Designing a minibinder for a MerR family regulator

A lone arginine stands among the leucines and isoleucines of a helical site on our target, a bacterial MerR family transcriptional regulator. Its side chain offers both a greasy stem and a charged tip. Facing it is a 94-residue minibinder. The structures and binding effects described here are all inferred by computation, and none is measured.

The target sequence: MMKELMQGELLDEDVLMSINDLSHLCHIEPHFIIELVEYGVLEPRVDQREELFFSGENIGRIQTILRLTQDLEVNLSGAAVIVELLEELDKLRSKIHCLERHFNSK

The starting binder: MSAKARRREELARQMDEIIENFDPNDQDSVYEFVDLLFEYAELAEGEEDVDYRGLRLTVNLAINMVLIAFSNASPEKKRERWRKALAEFRRERQ

Modelled complex:
Amino acid sequence: MMKELMQGELLDEDVLMSINDLSHLCHIEPHFIIELVEYGVLEPRVDQREELFFSGENIGRIQTILRLTQDLEVNLSGAAVIVELLEELDKLRSKIHCLERHFNSK
Amino acid sequence: MSAKARRREELARQMDEIIENFDPNDQDSVYEFVDLLFEYAELAEGEEDVDYRGLRLTVNLAINMVLIAFSNASPEKKRERWRKALAEFRRERQ
């Protein structure tokens, strides 16, 4: 019961995941996660024991990288350079979409 | 016309010029376009005289610029992908 609460409902926004947790959730090998950290794509947090942990936003970033490399023929080095730019453009697109609906609904 | 509206019109003209002359093999043009787009969006936020649908479609086109220009596709494949993205953008803007 307490174990499930710590994994689930109360920690979703701030859940810190180990490499193995992230590997499991995203269906990728731990070596690929390390590679993404080395390229600067993922920004891990280090606890007091020097172990790498990842916030939930890293799940979305991994999904973006997989899309860029597998579906859209963007190589990994290119994806590492552009991921922040793409995230900012996507945030902008979402904001504009909300404004579009707001002014069109009047 | 307000100073903000005048600046937005100038930014739109500059973005249109980049779109018309865009070379998907030139990554620097992408950064220039995105800079203009973010300034336009900042000046447009909350204003009632803005074509928000057109702005959203322009943001979509910027995303395509990034994805095409930074891909490892051949130069000819990049030009083909850009032609298709631009045609869809123009069709949706009608």

Each trial mutates the current lead, meaning the best design so far. Mutated residues always belong to the binder, and the partners they touch belong to the target.

Trial 1 changes glutamate 48 to leucine, valine 66 to lysine and arginine 81 to glutamine. Glu48 rests on Phe103 from a loop, Val66 on helix 3 meets Ile82, Leu85 and Leu86, and Arg81 on helix 4 forms a salt bridge with Glu73. Predicted affinity decreases sharply, and the binder cannot be placed reliably. Burying a charge at 66 is a likely cause, though the other mutations may contribute.

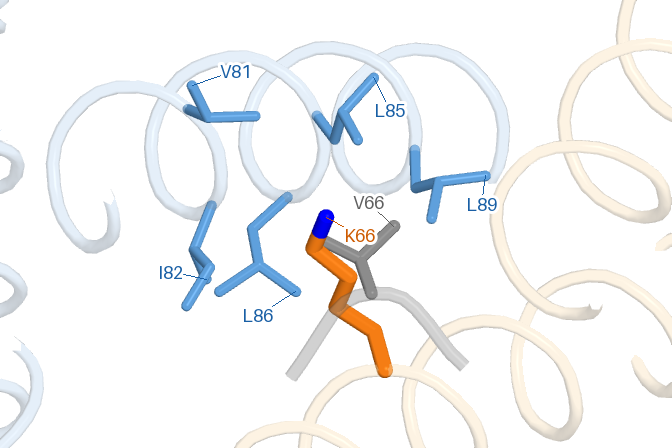
Valine 66 to lysine near target Ile82, Leu85 and Leu86, with the old side chain gray, the new one orange and target residues blue. Dashes in these pictures mark polar contacts in a single prediction; the text counts only contacts that most of the models share.

Trial 2 changes phenylalanine 38 to leucine on helix 2, where the ring lies against Glu88, Leu89 and Leu92. Predicted affinity decreases, so the starting design remains the current lead. Leu38 only grazes Leu92, which suggests it is too short for this pose.

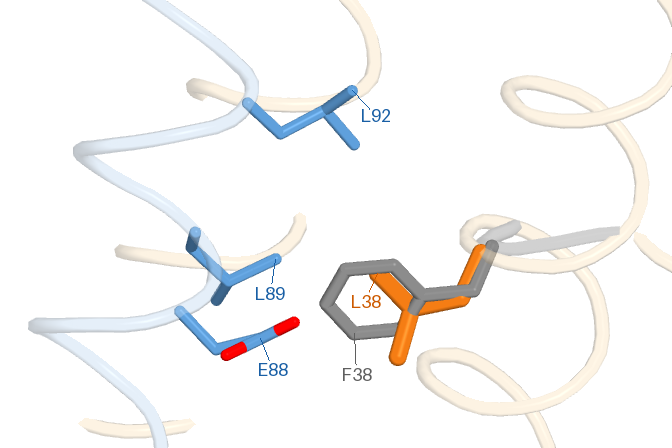
Phenylalanine 38 to leucine, with target Glu88, Leu89 and Leu92.

Trial 3 makes two loop mutations, glutamate 45 to aspartate and glutamate 47 to lysine. Glu45 pairs with the charge of Lys95, while Glu47 brushes Phe103. Predicted affinity increases, and both are kept. Neither new residue holds a steady contact, but the pose shifts: binder Val34 moves from Leu89 to Val81, and binder Phe38 trades Leu89 and Leu92 for Glu84 and Leu85. The benefit may come from this reseating.

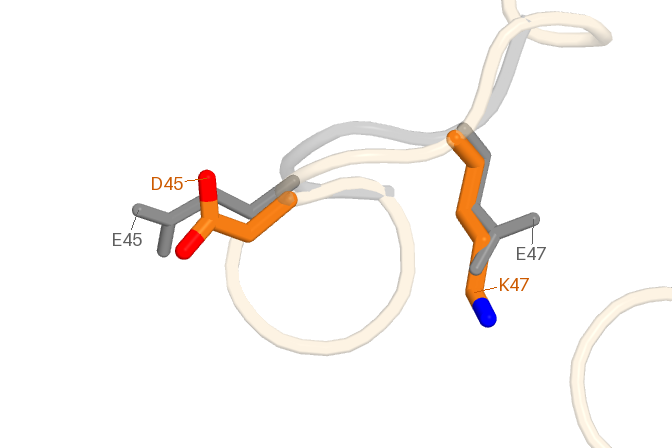
Glutamate 45 to aspartate and glutamate 47 to lysine, with the old binder laid onto the new pose and no target residue near enough to draw.

Trial 4 changes arginine 56 to isoleucine on helix 3, where it now touches Leu89, Leu92 and Ile96. The mutation increases predicted affinity and joins the current lead. Ile56 keeps those partners and adds Arg93. Removing a positive charge beside the target's arginine plausibly helps.

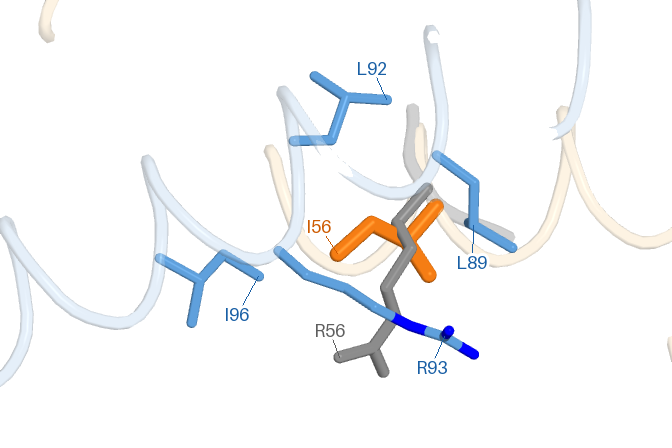
Arginine 56 to isoleucine, with target Leu89, Leu92, Arg93 and Ile96.

Trial 5 changes aspartate 45 to glutamate and tyrosine 52 to tryptophan. In the current lead, Asp45 has found a salt bridge to Lys91, and Tyr52 on helix 3 sits against Leu92, Lys95, Ile96 and Leu99. A large decrease in predicted affinity rules the pair out. Glu45 loses the bridge, while Trp52 keeps the same neighbors. Either the altered loop or the bulkier ring could be responsible.

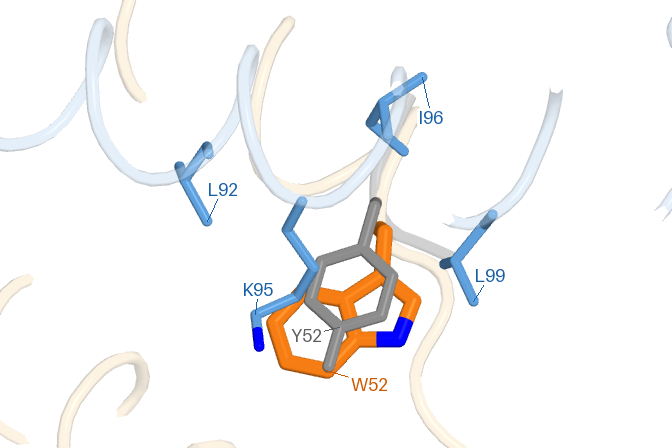
Tyrosine 52 to tryptophan, with target Leu92, Lys95, Ile96 and Leu99.

Trial 6 combines phenylalanine 38 to leucine, isoleucine 56 to glutamate and lysine 78 to tyrosine. Phe38 touches Glu84, Leu85 and Glu88, Ile56 occupies the patch around Arg93, and Lys78 on helix 4 has no lasting partner. Predicted affinity increases, and all three carry forward. Leu38 retains Glu84 and Glu88, Glu56 forms a salt bridge with Arg93, and Tyr78 hydrogen bonds to the backbone of Leu72, as binder Ser71 now does too. The new polar contacts probably help, but this trial cannot divide the credit.

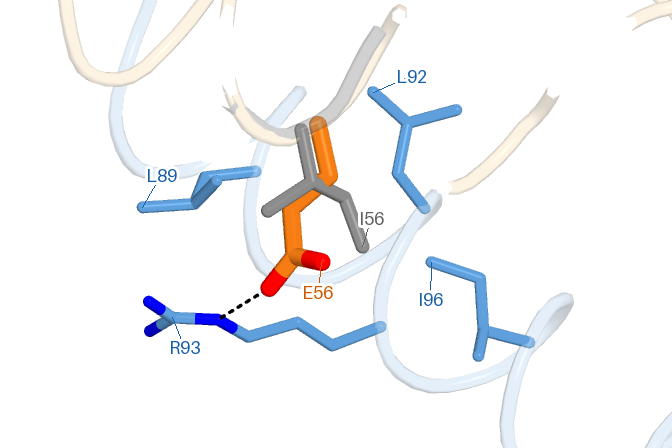
Isoleucine 56 to glutamate, with target Leu89, Leu92, Arg93 and Ile96.

Trial 7 changes glutamate 56 to threonine, alanine 62 to valine and phenylalanine 70 to leucine, all on helix 3. Glu56 pairs with Arg93, Ala62 touches Leu85, and Phe70 covers Asn75, Ser77 and Gly78 while its backbone bonds to Asn75. Predicted affinity decreases steeply, leaving no trustworthy pose, and the variant is dropped. A lost salt bridge, crowding at 62 and the missing ring are all possible causes.

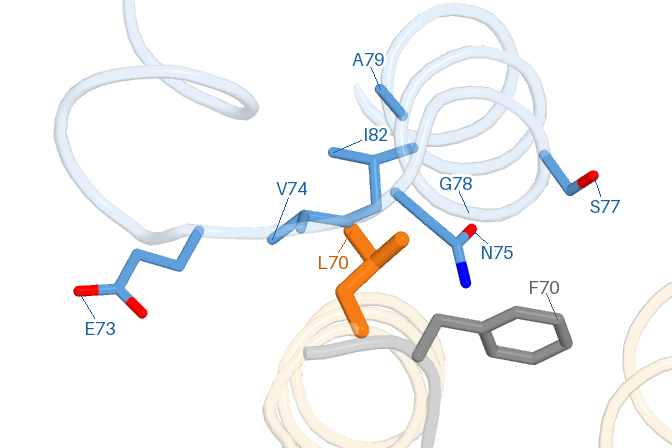
Phenylalanine 70 to leucine, laid onto the earlier pose near target Asn75, Ser77 and Gly78.

Trial 8 changes leucine 37 to phenylalanine, leucine 38 to asparagine and leucine 55 to phenylalanine. Leu37 skims Leu85, Leu38 lies along Glu84 and Glu88, and Leu55 on helix 3 meets Leu92. The set greatly decreases predicted affinity and is discarded. Phe37 reaches Leu85 and Glu88, but Asn38 hardly reaches Glu84, and binder Tyr31, Val34 and Ala41 lose contacts. Helix 2 seems to sit less snugly.

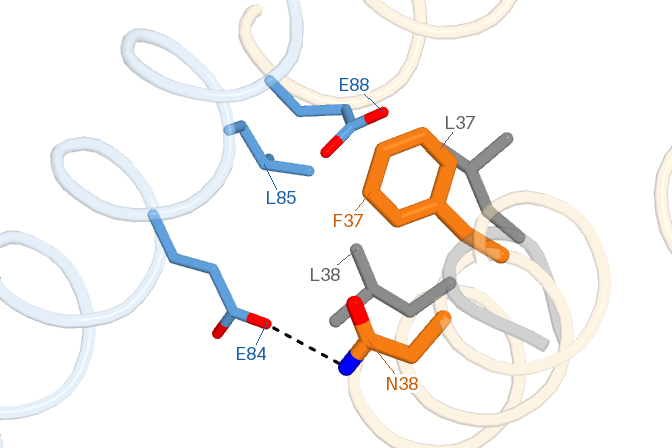
Leucine 38 to asparagine and leucine 37 to phenylalanine, with target Glu84, Leu85 and Glu88.

Trial 9 pairs leucine 55 to phenylalanine with leucine 67 to tyrosine. These helix 3 leucines touch Leu92 and Ile82, respectively. Predicted affinity decreases, and the current lead stands. Phe55 stays on Leu92, but Tyr67 leaves Ile82 for Leu72 and Val74, and binder Ser71 loses its bond to Leu72. The larger rings may disturb the fit around them.

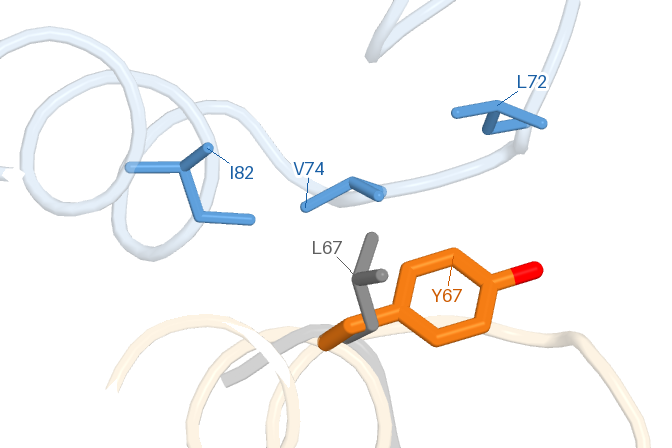
Leucine 67 to tyrosine, with target Leu72, Val74 and Ile82.

Trial 10 changes arginine 53 to lysine, leucine 55 to tyrosine and isoleucine 63 to leucine. Along helix 3, Arg53 grazes Ile96, Leu55 meets Leu92, and Ile63 rests on Leu85 and Leu86. Predicted affinity decreases substantially, so none is kept. Lys53 still grazes Ile96, Tyr55 hydrogen bonds to Glu88 and Leu63 adds Ile82, but packing elsewhere against target Val81, Ser77 and Arg93 is lost. The local gains may come at the expense of the wider fit.

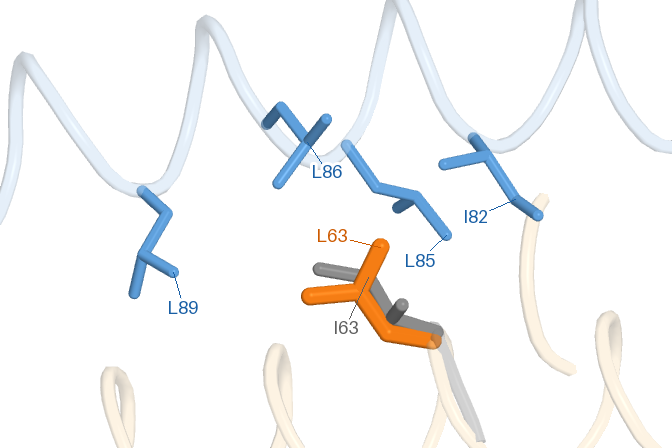
Isoleucine 63 to leucine, with target Ile82, Leu85, Leu86 and Leu89.

Trial 11 changes tyrosine 78 to lysine, restoring the original residue where the tyrosine bonds to the backbone of Leu72. Predicted affinity decreases, so Tyr78 stays. Lys78 finds no stable partner, and binder Phe70 and Ser71 lose some of their contacts too. This single mutation isolates a contribution from Tyr78, which probably steadies the binder against the target's loop.

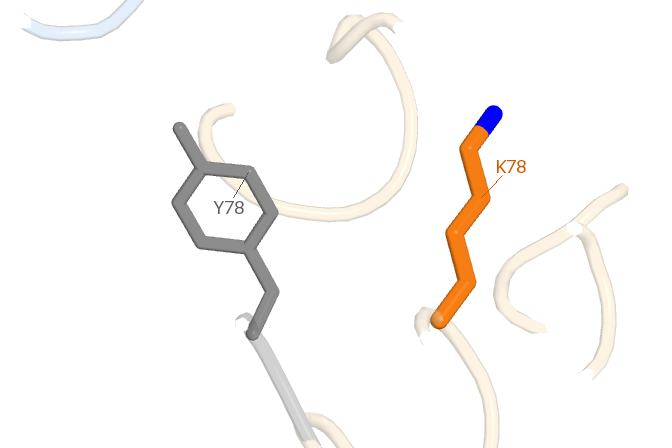
Tyrosine 78 to lysine, with the old binder laid onto the new pose and no target residue near enough to draw.

Trial 12 changes phenylalanine 70 to glycine, serine 71 to glycine and alanine 73 to lysine. Phe70 covers Asn75, Ser77 and Gly78. In the following loop, Ser71 bonds to the backbones of Leu72 and Glu73, and Ala73 touches Glu73. The result is a decrease in predicted affinity, and the current lead holds. Gly70 keeps only backbone bonding to Asn75, Gly71 makes only faint contact, and Lys73 stays on Glu73. Lost packing and a floppier backbone are likely reasons.

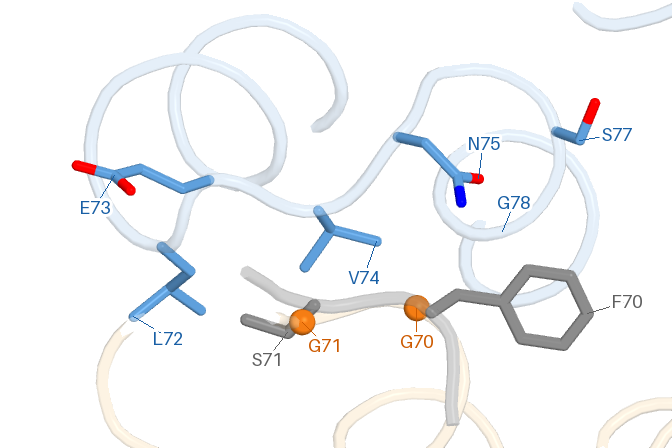
Phenylalanine 70 to glycine and serine 71 to glycine, with target Leu72 through Asn75, Ser77 and Gly78.

Trial 13 changes leucine 67 to methionine, serine 71 to alanine and lysine 77 to arginine. Leu67 touches Ile82, Ser71 bonds to the target's backbone, and Lys77 on helix 4 brushes Asp71. Predicted affinity is about level, and the mutations are not adopted. Met67 keeps Ile82, Arg77 makes only glancing contacts, and Ala71 gives up the hydrogen bonds. Those bonds appear dispensable, unless the other mutations compensate.

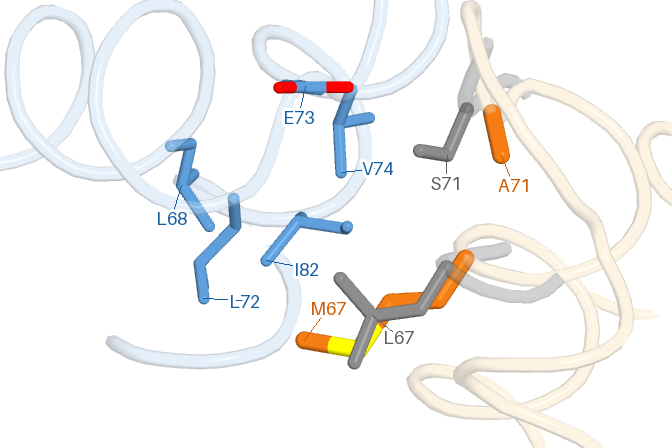
Leucine 67 to methionine and serine 71 to alanine, with target Leu72, Glu73, Val74 and Ile82.

Trial 14 changes tyrosine 52 to phenylalanine, isoleucine 63 to valine and tyrosine 78 to phenylalanine. Tyr52 lies against Lys95, Ile96 and Leu99, Ile63 meets Leu85 and Leu86, and Tyr78 bonds to Leu72. Predicted affinity hardly moves, leaving the current lead in place. Phe52 keeps its partners, Val63 retains Leu85, and Phe78 leans on Leu72. The rings may matter more than their hydroxyls.

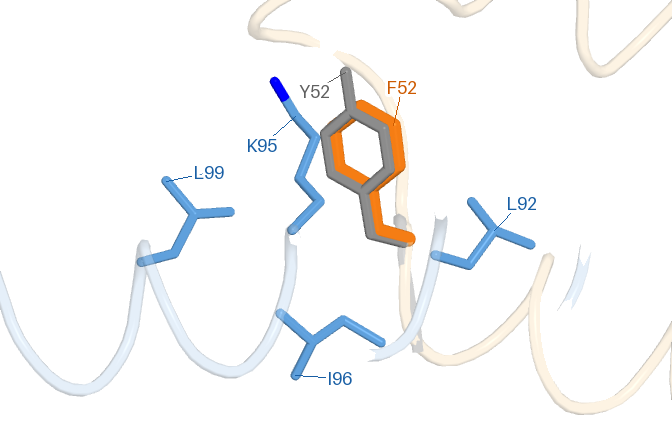
Tyrosine 52 to phenylalanine, with target Leu92, Lys95, Ile96 and Leu99.

Trial 15 changes only lysine 77 to arginine, at a position just within reach of Asp71. Predicted affinity is essentially unchanged, and the lysine stays. Arg77 skims Asp71, Leu72 and Glu73, probably too lightly for a swap between positive residues to matter.

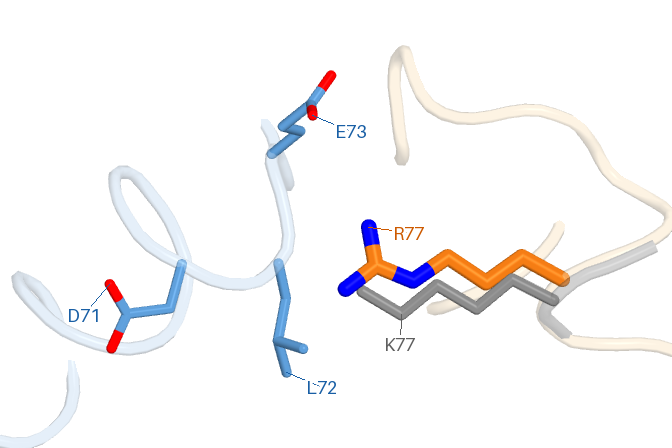
Lysine 77 to arginine, with target Asp71, Leu72 and Glu73.

Trial 16 changes leucine 38 to isoleucine, valine 66 to aspartate and serine 71 to tyrosine. Leu38 touches Glu84 and Glu88, Val66 nestles against Gly78, Val81 and Ile82, and Ser71 bonds to Leu72 and Glu73. Predicted affinity decreases drastically, no dependable pose emerges, and the variant is set aside. As in trial 1, a charge at 66 is the natural suspect, although a bulky ring at 71 could also interfere.

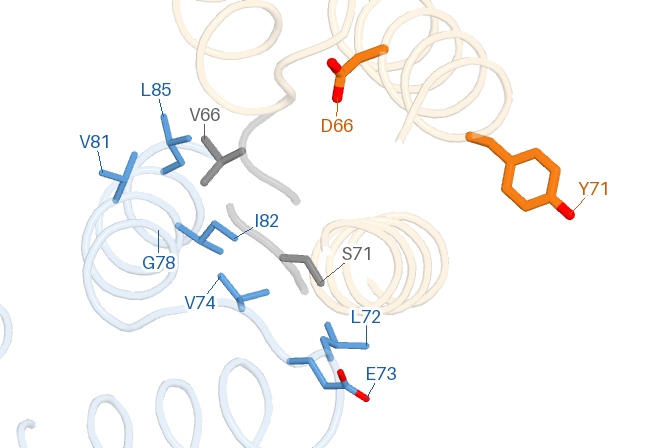
Serine 71 to tyrosine and valine 66 to aspartate, laid onto the earlier pose near target Leu72, Glu73, Gly78, Val81 and Ile82.

The best design is therefore the one from trial 6, with predicted affinity far above the start. Its net mutations are phenylalanine 38 to leucine, glutamate 45 to aspartate, glutamate 47 to lysine, arginine 56 to glutamate and lysine 78 to tyrosine.

Its sequence: MSAKARRREELARQMDEIIENFDPNDQDSVYEFVDLLLEYAELADGKEDVDYRGLELTVNLAINMVLIAFSNASPEKYRERWRKALAEFRRERQ

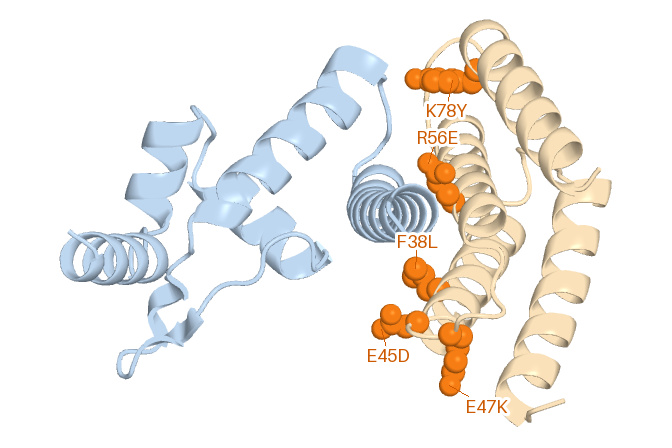
The final complex, with the target pale blue, the binder pale orange and side chains that differ from the start as orange spheres.

The predictions favor a binder that lays modestly sized hydrophobic side chains along the target's helix from Gly78 to Leu92. Binder Leu55, Val59, Ala62, Ile63, Val66 and Leu67 form that strip, flanked by Tyr31, Val34, Leu38 and Ala41 on helix 2. At one end, they favor tyrosine or phenylalanine at binder position 52 and glutamate at 56, facing target Arg93. At the other, they favor aromatic rings at binder positions 70 and 78, with backbone hydrogen bonds to target Glu73 and Asn75. Binder Asp45 and Lys47 are favored as a pair, apparently for their effect on the pose.

The things to avoid in the binder are a charge at 66, larger rings at 52, 55 or 67, asparagine at 38 and loss of the ring at 70. Each accompanies lower predicted affinity, though always alongside other mutations, so the individual blame remains an inference.